# Side-chain requirements of a nanobody against a DUF4429 domain-containing protein

The starting design is a nanobody (VHH) modelled against a DUF4429 domain-containing protein from Bacillota. None of the binders described here has been made or assayed, so every structure and every effect on binding is a prediction.

Target sequence: MTKEFENIVIDPKERKFKIIDGTTGEYSLDDIDTISILNEQASFKGKSEPFLHQVLGGITFSSGAMEPQLYVGLKIKMKDGNNLALYVSKKPVNFNSDIYHHDVKEAQNIKSLLNKAA

Starting design: EVQLVESGGGLVQPGGSLTLSCAASGFTVSDNSMAWYRQAPGKKRELVAGIMTDGSEGKMDSVKGRFTISRDNAKNSVYLQMNSLRAEDTAVYYCAAFVQLDDGDKIWRLYWGQGTLVTVSS

Structure prediction before any mutation:
């Protein structure tokens, strides 16, 4: 059964998935190796390799006394070694906010569906 | 199940010292970031001090030189040594743990203890 999210479409019958936010394209479910839920400091989105700059451990003591916002997403490692990025957060979120928890739950659901379909 | 139990709060005179303790169960302290927060009446809960998995530390400016966060991996516990206490340090102090949900995922859930009251008064 096809599963549609705002950021990804999963089609187990056709054995494919389509990334809408991240590494945009259509890919084979049979090519998935591993899936990890990661985050990216919001100031780096689109400016470096996806998920290179993460908020680690839930705590950041940065200068200026403000904790950085982040995007929750999935890193999908393919069997050929390529890494795909799927962003779950539509906008920057604060750690431990209601929106952060919603995005984490959605990321966990997508990861579970991709693992089941693969 | 993750649990955090604080102790060591109490009444102390200005300039005095207290040691807060946080005993953790359901996870390994050395594998997760740990922190102390505090909340004074009518104020937002604020981050006081934290210690990361690699041992690096951070503190809010108002407690630098006075408070020290540490951990004892054998007792699975975290401590806050508070020296040179001031009236403005009066608050409920909460131990917090940033526990990783899955190995390999970079997402955390924040857990709180019940809090321990520190009152600094003459």
């Amino acid at each position: 059964m096809t599963k549609e999210f705002e950021n990804i479409v999963i089609d187990p019958k056709e054995r494919k998935f389509k990334i809408i936010d991240g590494t945009t394209g259509e890919y084979s479910l049979d090519d998935i190796d591993t899936i990890s839920i990661l985050n990216e400091q919001a100031s780096f989105k689109g400016k470096s390799e996806p998920f290179l700059h993460q908020v680690l451990g839930g705590i950041t003591f940065s200068s200026g006394a403000m904790e950085p916002q982040l995007y929750v997403g999935l890193k999908i490692k393919m069997k050929d070694g390529n890494n795909l990025a799927l962003y779950v957060s539509k906008k920057p979120v604060n750690f431990n906010s209601d929106i952060y928890h919603h995005d984490v739950k959605e990321a966990q659901n997508i990861k579970s569906l991709l693992n089941k379909a693969a | 199940e993750v649990q955090l139990v604080e102790s060591g709060g109490g009444l102390v005179q200005p300039g005095g010292s207290l040691t807060l303790s946080c005993a953790a169960s359901g996870f390994t302290v050395s594998d997760n970031s740990m922190a102390w927060y505090r909340q004074a009446p009518g104020k937002k809960r604020e981050l006081v001090a934290g210690i990361m998995t690699d041992g690096s530390e951070g503190k809010m400016d108002s407690v630098k030189g006075r408070f020290t966060i540490s951990r004892d991996n054998a007792k699975n516990s975290v401590y806050l040594q508070m020296n040179s206490l001031r009236a403005e340090d009066t608050a409920v102090y909460y131990c917090a743990a940033f526990v990783q949900l899955d190995d390999g995922d970079k997402i955390w859930r924040l857990y709180w203890g019940q809090g321990t009251l520190v009152t600094v008064s003459s």

Residues are numbered sequentially along each chain, not by an antibody convention. The binder's CDR3 runs alongside a target strand, where Asp105, Lys106 and Ile107 all meet target Ile37. Further CDR3 residues, Phe98, Trp108 and Leu110, gather around target Phe95, and the two aromatics also reach the target loop containing Gly57. Binder Ser33 in CDR1, Met52 in CDR2 and framework Leu47 cover that loop from Gly57 through Ile59 to Phe61. This design is the first lead.

## 1. D105R

Binder Asp105 rests against target Ile37, hydrogen-bonds to its backbone and forms a salt bridge with target Lys111. With arginine in its place, predicted affinity falls. The variant cannot be placed reliably, so its contacts are unknown. Reversing the charge probably turns an attraction to Lys111 into a repulsion.

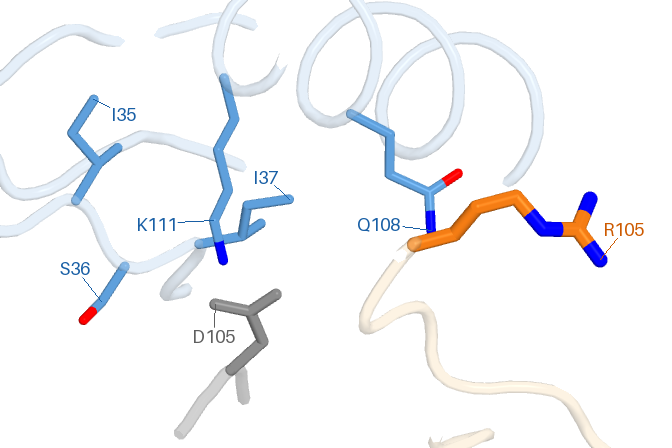
D105R is overlaid on the lead's pose near target Ile37 and Lys111, with the old side chain in gray, the new one in orange and target residues in blue. Here and below, any dashes link polar atoms that lie close in one sampled model; some don't hold up in repeat predictions, and the text doesn't count them.

## 2. D105I

This design exchanges the same aspartate, the partner of target Ile37 and Lys111, for isoleucine. Predicted affinity falls, and no dependable binding geometry emerges. A hydrocarbon side chain can supply neither the hydrogen bond nor the salt bridge, which suggests that avoiding a positive charge is not enough here.

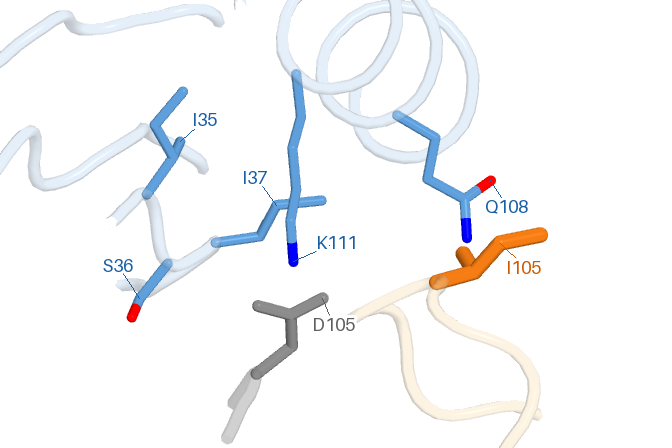
D105I is superimposed on the lead's pose beside target Ile37, Gln108 and Lys111.

## 3. G50V

Gly50, in the binder's CDR2, only grazes target Phe61. Mutating it to valine leaves predicted affinity about the same, and the starting design remains the lead. Val50 does settle against Phe61, but binder Ser33 loses target Gly57 and binder Phe98 loses target Gly58. The local gain may be offset by looser packing along the loop.

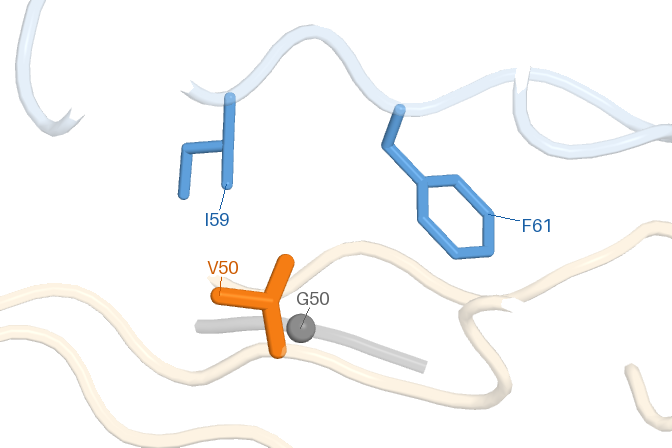
G50V is shown with target Ile59 and Phe61.

## 4. D105E

Glutamate at binder position 105 keeps the charge that pairs with target Lys111, while lengthening the side chain that bonds to the backbone of target Ile37. The result is a fall in predicted affinity, with the binder's placement uncertain. Together with arginine and isoleucine, this implies that the site favors a carboxylate held at the shorter reach of aspartate.

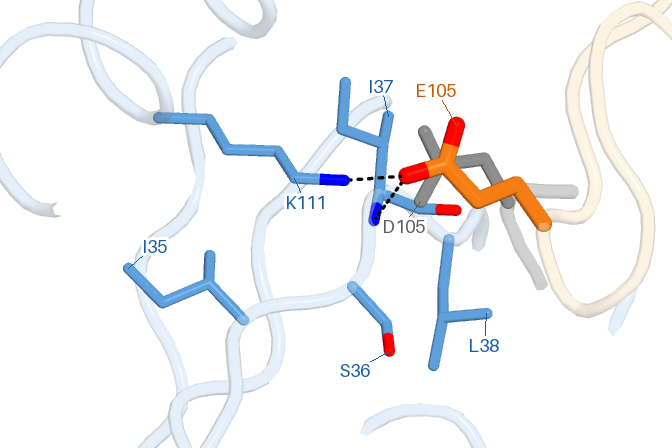
D105E appears beside target Ile35 to Leu38 and Lys111.

## 5. W108Y

Binder Trp108 lies against target Val55, Leu56, Gly57 and Phe95, and its backbone hydrogen-bonds to target Tyr100. When it becomes tyrosine, predicted affinity rises sharply. This design becomes the current lead, and W108Y is carried forward.

Tyr108 keeps Leu56, Gly57 and Phe95 but gives up Val55 and the bond to Tyr100. Elsewhere, binder Tyr37 gains a hydrogen bond to target Glu67, binder Leu47 reaches the same glutamate, and binder Met52 meets target Thr60. Binder Ser33 loses target Gly57, while binder Lys106 loses target Asn39 and Gln54. The smaller ring may let the framework seat more closely, so that the benefit arises away from the mutation itself.

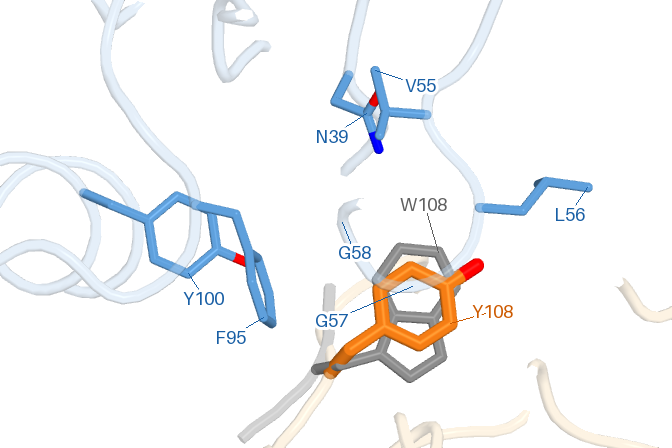
W108Y is shown among target Val55, Leu56, Gly57, Phe95 and Tyr100.

## 6. G58F

The binder's own Gly58, in CDR2, makes only glancing contact with target Phe61. Phenylalanine here causes a large fall in predicted affinity relative to the current lead. The ring meets target Phe61, Ser62 and Ser63, but the binder shifts. Its CDR3 backbone regains hydrogen bonds to target Asn39 and Tyr100, while its framework lets go of target Met66 and Glu67. Accommodating the ring appears to cost more than the new contacts return.

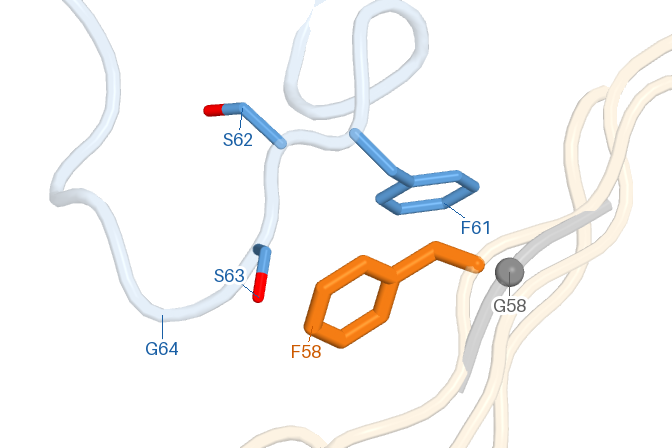
G58F is shown near target Phe61, Ser62 and Ser63, with the previous binder laid onto the new pose.

## 7. M52Y

In the current lead, binder Met52 lies across target Ile59, Thr60 and Phe61. Substituting tyrosine makes predicted affinity fall steeply. Tyr52 retains these neighbors and hydrogen-bonds to the Phe61 backbone, and binder Ser33, Ala35 and Phe98 also come to touch Phe61. However, the framework contacts with target Met66 and Glu67 disappear. A rigid ring may rearrange the target loop at their expense.

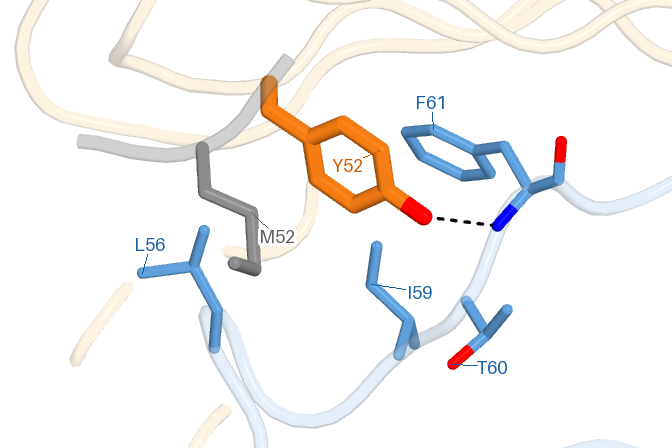
M52Y is drawn with target Leu56, Ile59, Thr60 and Phe61.

## 8. S33Y

Binder Ser33, which in the current lead touches target Ile59 and hydrogen-bonds to the backbone of target Leu56, is changed to tyrosine. Predicted affinity falls by a wide margin. Tyr33 leans on Leu56 without the hydrogen bond or the Ile59 contact. Binder Met52 also loses target Ile59 and Thr60, and the bond from binder Tyr37 to target Glu67 breaks. The ring is probably too bulky for this position.

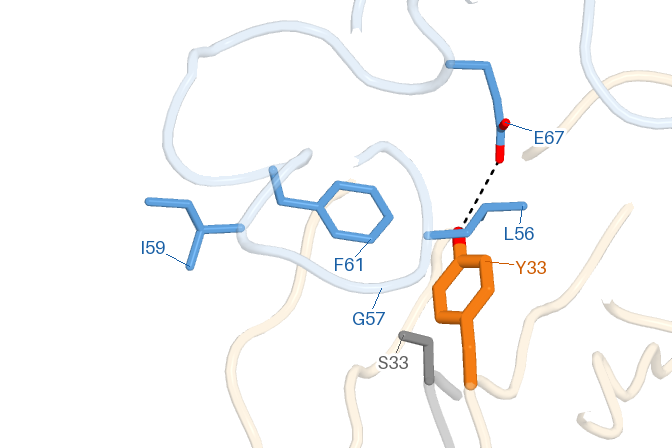
S33Y is shown alongside target Leu56, Gly57, Ile59 and Glu67.

## 9. M34T

Threonine replaces binder Met34, a CDR1 residue in marginal contact with target Ile59. Predicted affinity falls. Thr34 is equally peripheral, so the contacts do not explain the result. This position usually points into a nanobody's core, and a shorter, polar side chain might support CDR1 less well.

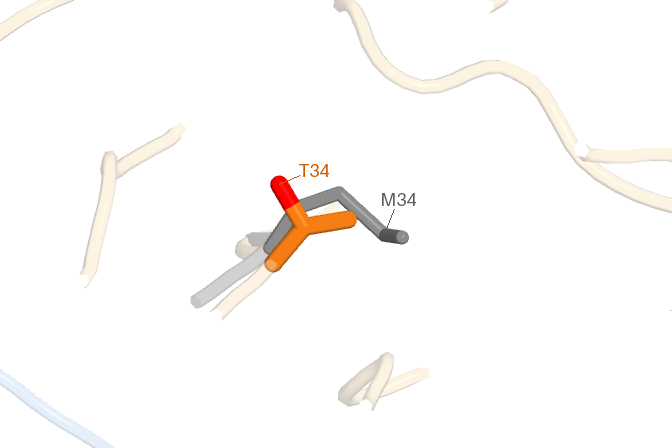
M34T is shown with no target residue close enough to be drawn.

## 10. G58A

This mutation adds only a methyl group to binder Gly58, at the edge of target Phe61. A large fall in predicted affinity follows. Ala58 still only brushes Phe61, while binder Leu47 loses target Glu67 and binder Met52 loses target Thr60. Since both alanine and phenylalanine are costly, the position may need glycine's backbone freedom, or lack room for any side chain.

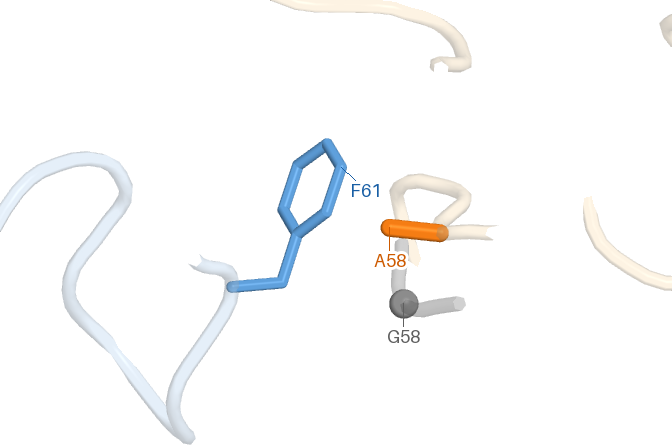
G58A in the binder is shown next to target Phe61.

## 11. M52F

Phenylalanine takes the place of binder Met52 over target Ile59, Thr60 and Phe61. Predicted affinity falls, though less than with tyrosine. Phe52 touches the same residues, so the contacts alone offer no explanation. The two aromatic substitutions suggest that flexible methionine follows this loop more closely than a flat ring can.

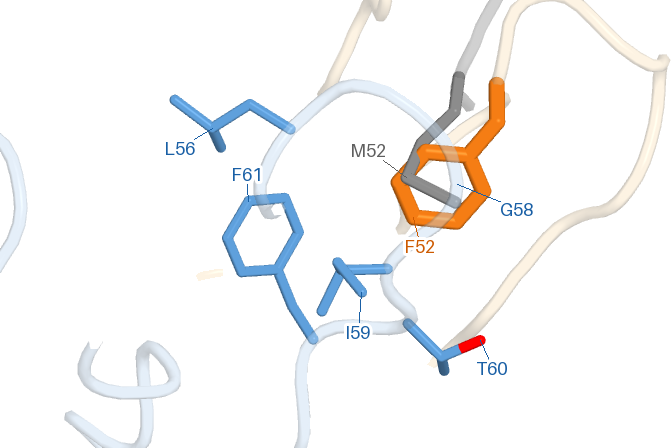
M52F appears against target Ile59, Thr60 and Phe61.

## 12. K106D

Binder Lys106 pairs backbone to backbone with target Ile37 and rests on target Leu38. On mutation to aspartate, predicted affinity falls sharply. Asp106 preserves both interactions and adds a hydrogen bond from its backbone to target Asn39, so lost contacts do not account for the drop. The cause may be electrostatic, as the mutation adds an acid to a loop already carrying binder Asp102, Asp103 and Asp105.

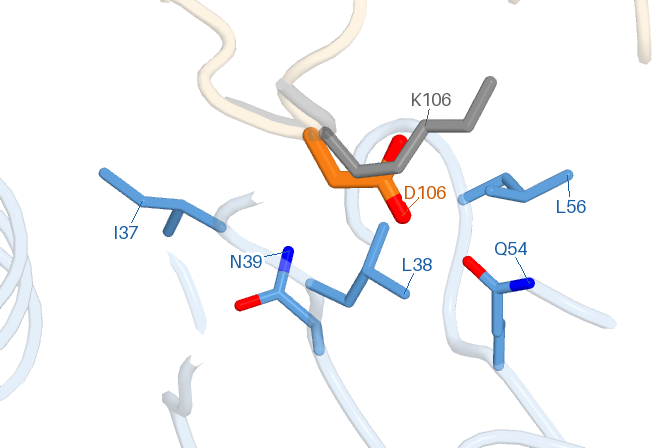
K106D is shown along target Ile37, Leu38 and Asn39.

## 13. F98S

Binder Phe98 spans target Gly57, Ile59 and Phe95, and this design reduces it to serine. Predicted affinity falls heavily, and the binder no longer adopts a well-defined position. A small hydroxyl group presumably cannot fill the hydrophobic space that the ring occupies between the two target loops.

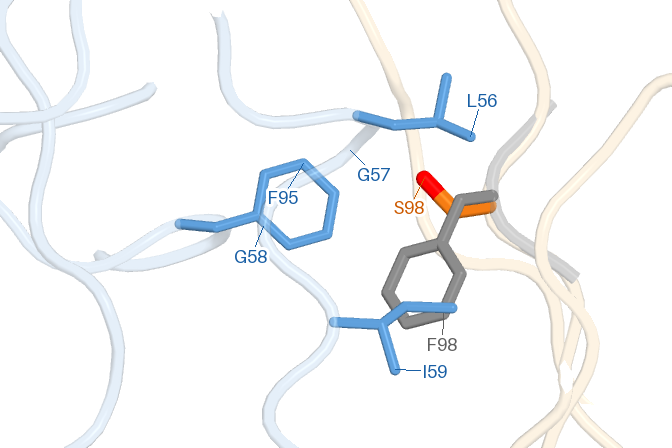
F98S is drawn among target Gly57, Gly58, Ile59 and Phe95.

## 14. I107Y

Binder Ile107 sits between the target's strand residue Ile37 and its helix residues Val104 and Gln108. With tyrosine there, predicted affinity falls far below that of the current lead. The modelled complex is too uncertain to assign new contacts. The groove between strand and helix likely suits a compact aliphatic group better than a long ring with a polar tip.

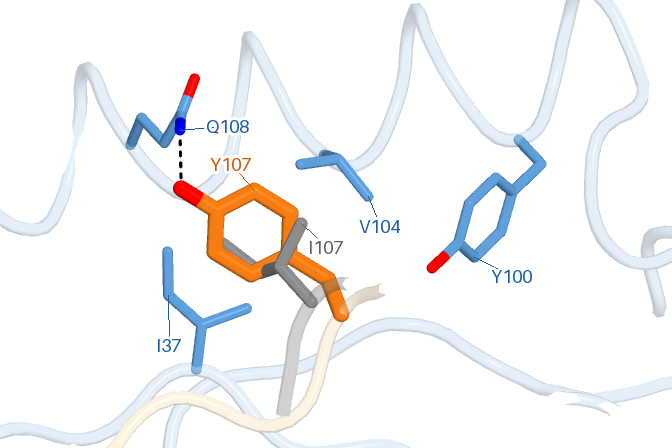
I107Y is shown with target Ile37, Tyr100, Val104 and Gln108.

## 15. S33V

Valine replaces binder Ser33, which contacts target Ile59 and hydrogen-bonds to the backbone of target Leu56. Predicted affinity rises, and this design, carrying both S33V and W108Y, becomes the current lead.

Val33 gives up the hydrogen bond and fits against target Gly57 and Ile59, while binder Met52 loses target Thr60. Close nonpolar packing seems to be worth more here than the polar bond. The contrast with tyrosine suggests that this holds only while the side chain stays small.

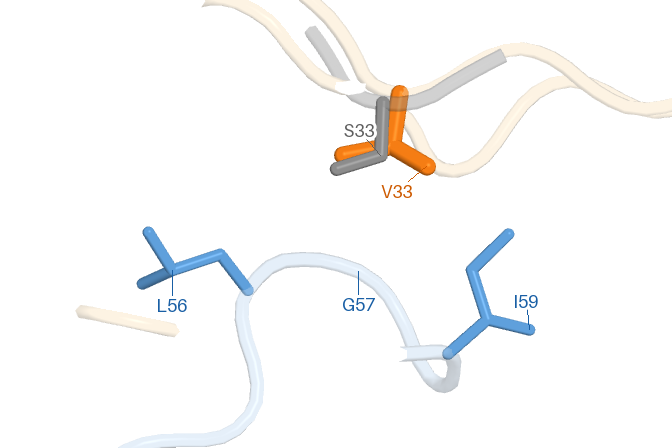
S33V is shown beside target Leu56, Gly57 and Ile59.

## 16. K59Y

Binder Lys59, in CDR2, lightly contacts target Phe61 and Met66. Changing it to tyrosine produces a steep fall in predicted affinity. Tyr59 finds no consistent partner on the target. Binder Val33 moves from target Gly57 to Leu56, and binder Leu110 loses target Phe95 and Asn96. These distant changes suggest that the mutation disturbs how the binder sits.

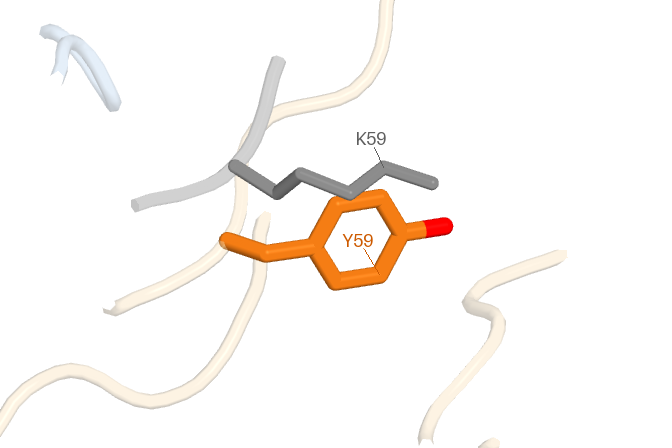
K59Y is shown without target residues, none being near enough to draw.

## 17. G58Q

Glutamine offers a flexible, polar side chain at binder Gly58, which skims target Phe61. Predicted affinity falls greatly. Gln58 and binder Leu47 both gain contact with Phe61, but Leu47 loses target Met66, binder Val33 loses target Gly57, and binder Tyr37 no longer bonds to target Glu67. Small, aromatic and polar replacements all disrupt framework contacts, which points to a need for glycine itself.

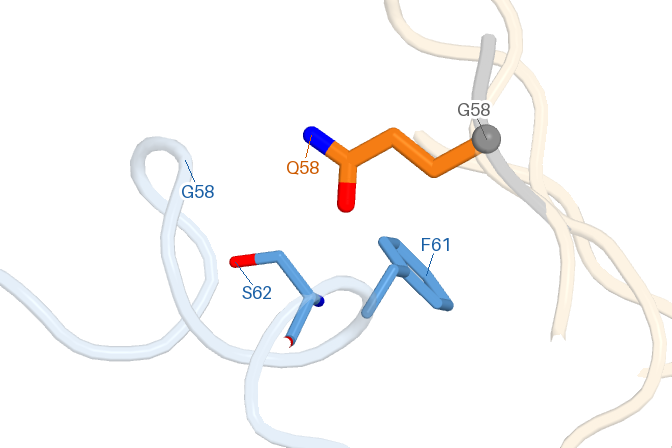
G58Q in the binder is shown near target Gly58, Phe61 and Ser62, with the previous binder laid onto the new pose.

## What the target favors in a binder

The best of the series is design 15, which combines S33V with W108Y. Its predicted affinity is far above that of the starting design, and its interface is modelled with confidence.

Final design: EVQLVESGGGLVQPGGSLTLSCAASGFTVSDNVMAWYRQAPGKKRELVAGIMTDGSEGKMDSVKGRFTISRDNAKNSVYLQMNSLRAEDTAVYYCAAFVQLDDGDKIYRLYWGQGTLVTVSS

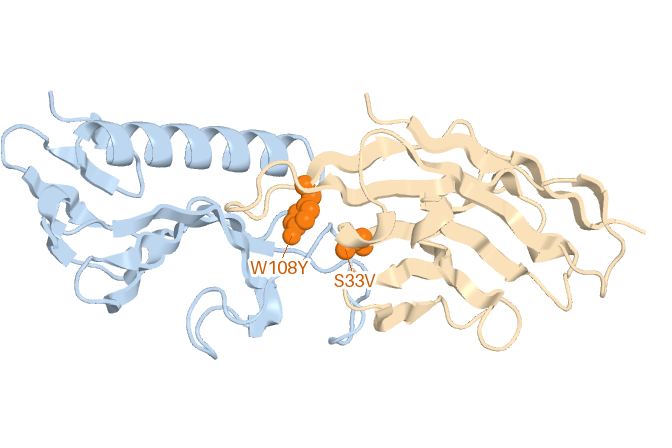
The final complex is shown with the target in pale blue, the binder in pale orange and the side chains that differ from the start as orange spheres.

Along the target's strand and helix, the predictions favor keeping the binder's CDR3 as it began. Asp105 supplies a short acid for target Lys111 and the Ile37 backbone. Binder Lys106 pairs with the strand and is preferred to aspartate, while binder Ile107 fits a branched aliphatic group between target Ile37, Val104 and Gln108.

Over the target's loops, the favored side chains are largely hydrophobic and closely sized. Binder Phe98, Tyr108 and Leu110 surround target Phe95, with tyrosine much preferred to tryptophan at 108. A small, nonpolar Val33 on the binder covers target Gly57 and Ile59, and its flexible Met52 covers target Ile59 and Phe61. In the framework, Leu47 meets target Ile59, Met66 and Glu67, and Tyr37 hydrogen-bonds to that glutamate.

The predictions disfavor aromatic rings at binder positions 33, 52, 59 and 107, small polar replacements for Met34 or Phe98, and every substitution tried at binder Gly58 or Asp105. Extra contact with target Phe61 brings no predicted gain in these designs, and it is often accompanied by loss of the framework's hold on target Met66 and Glu67.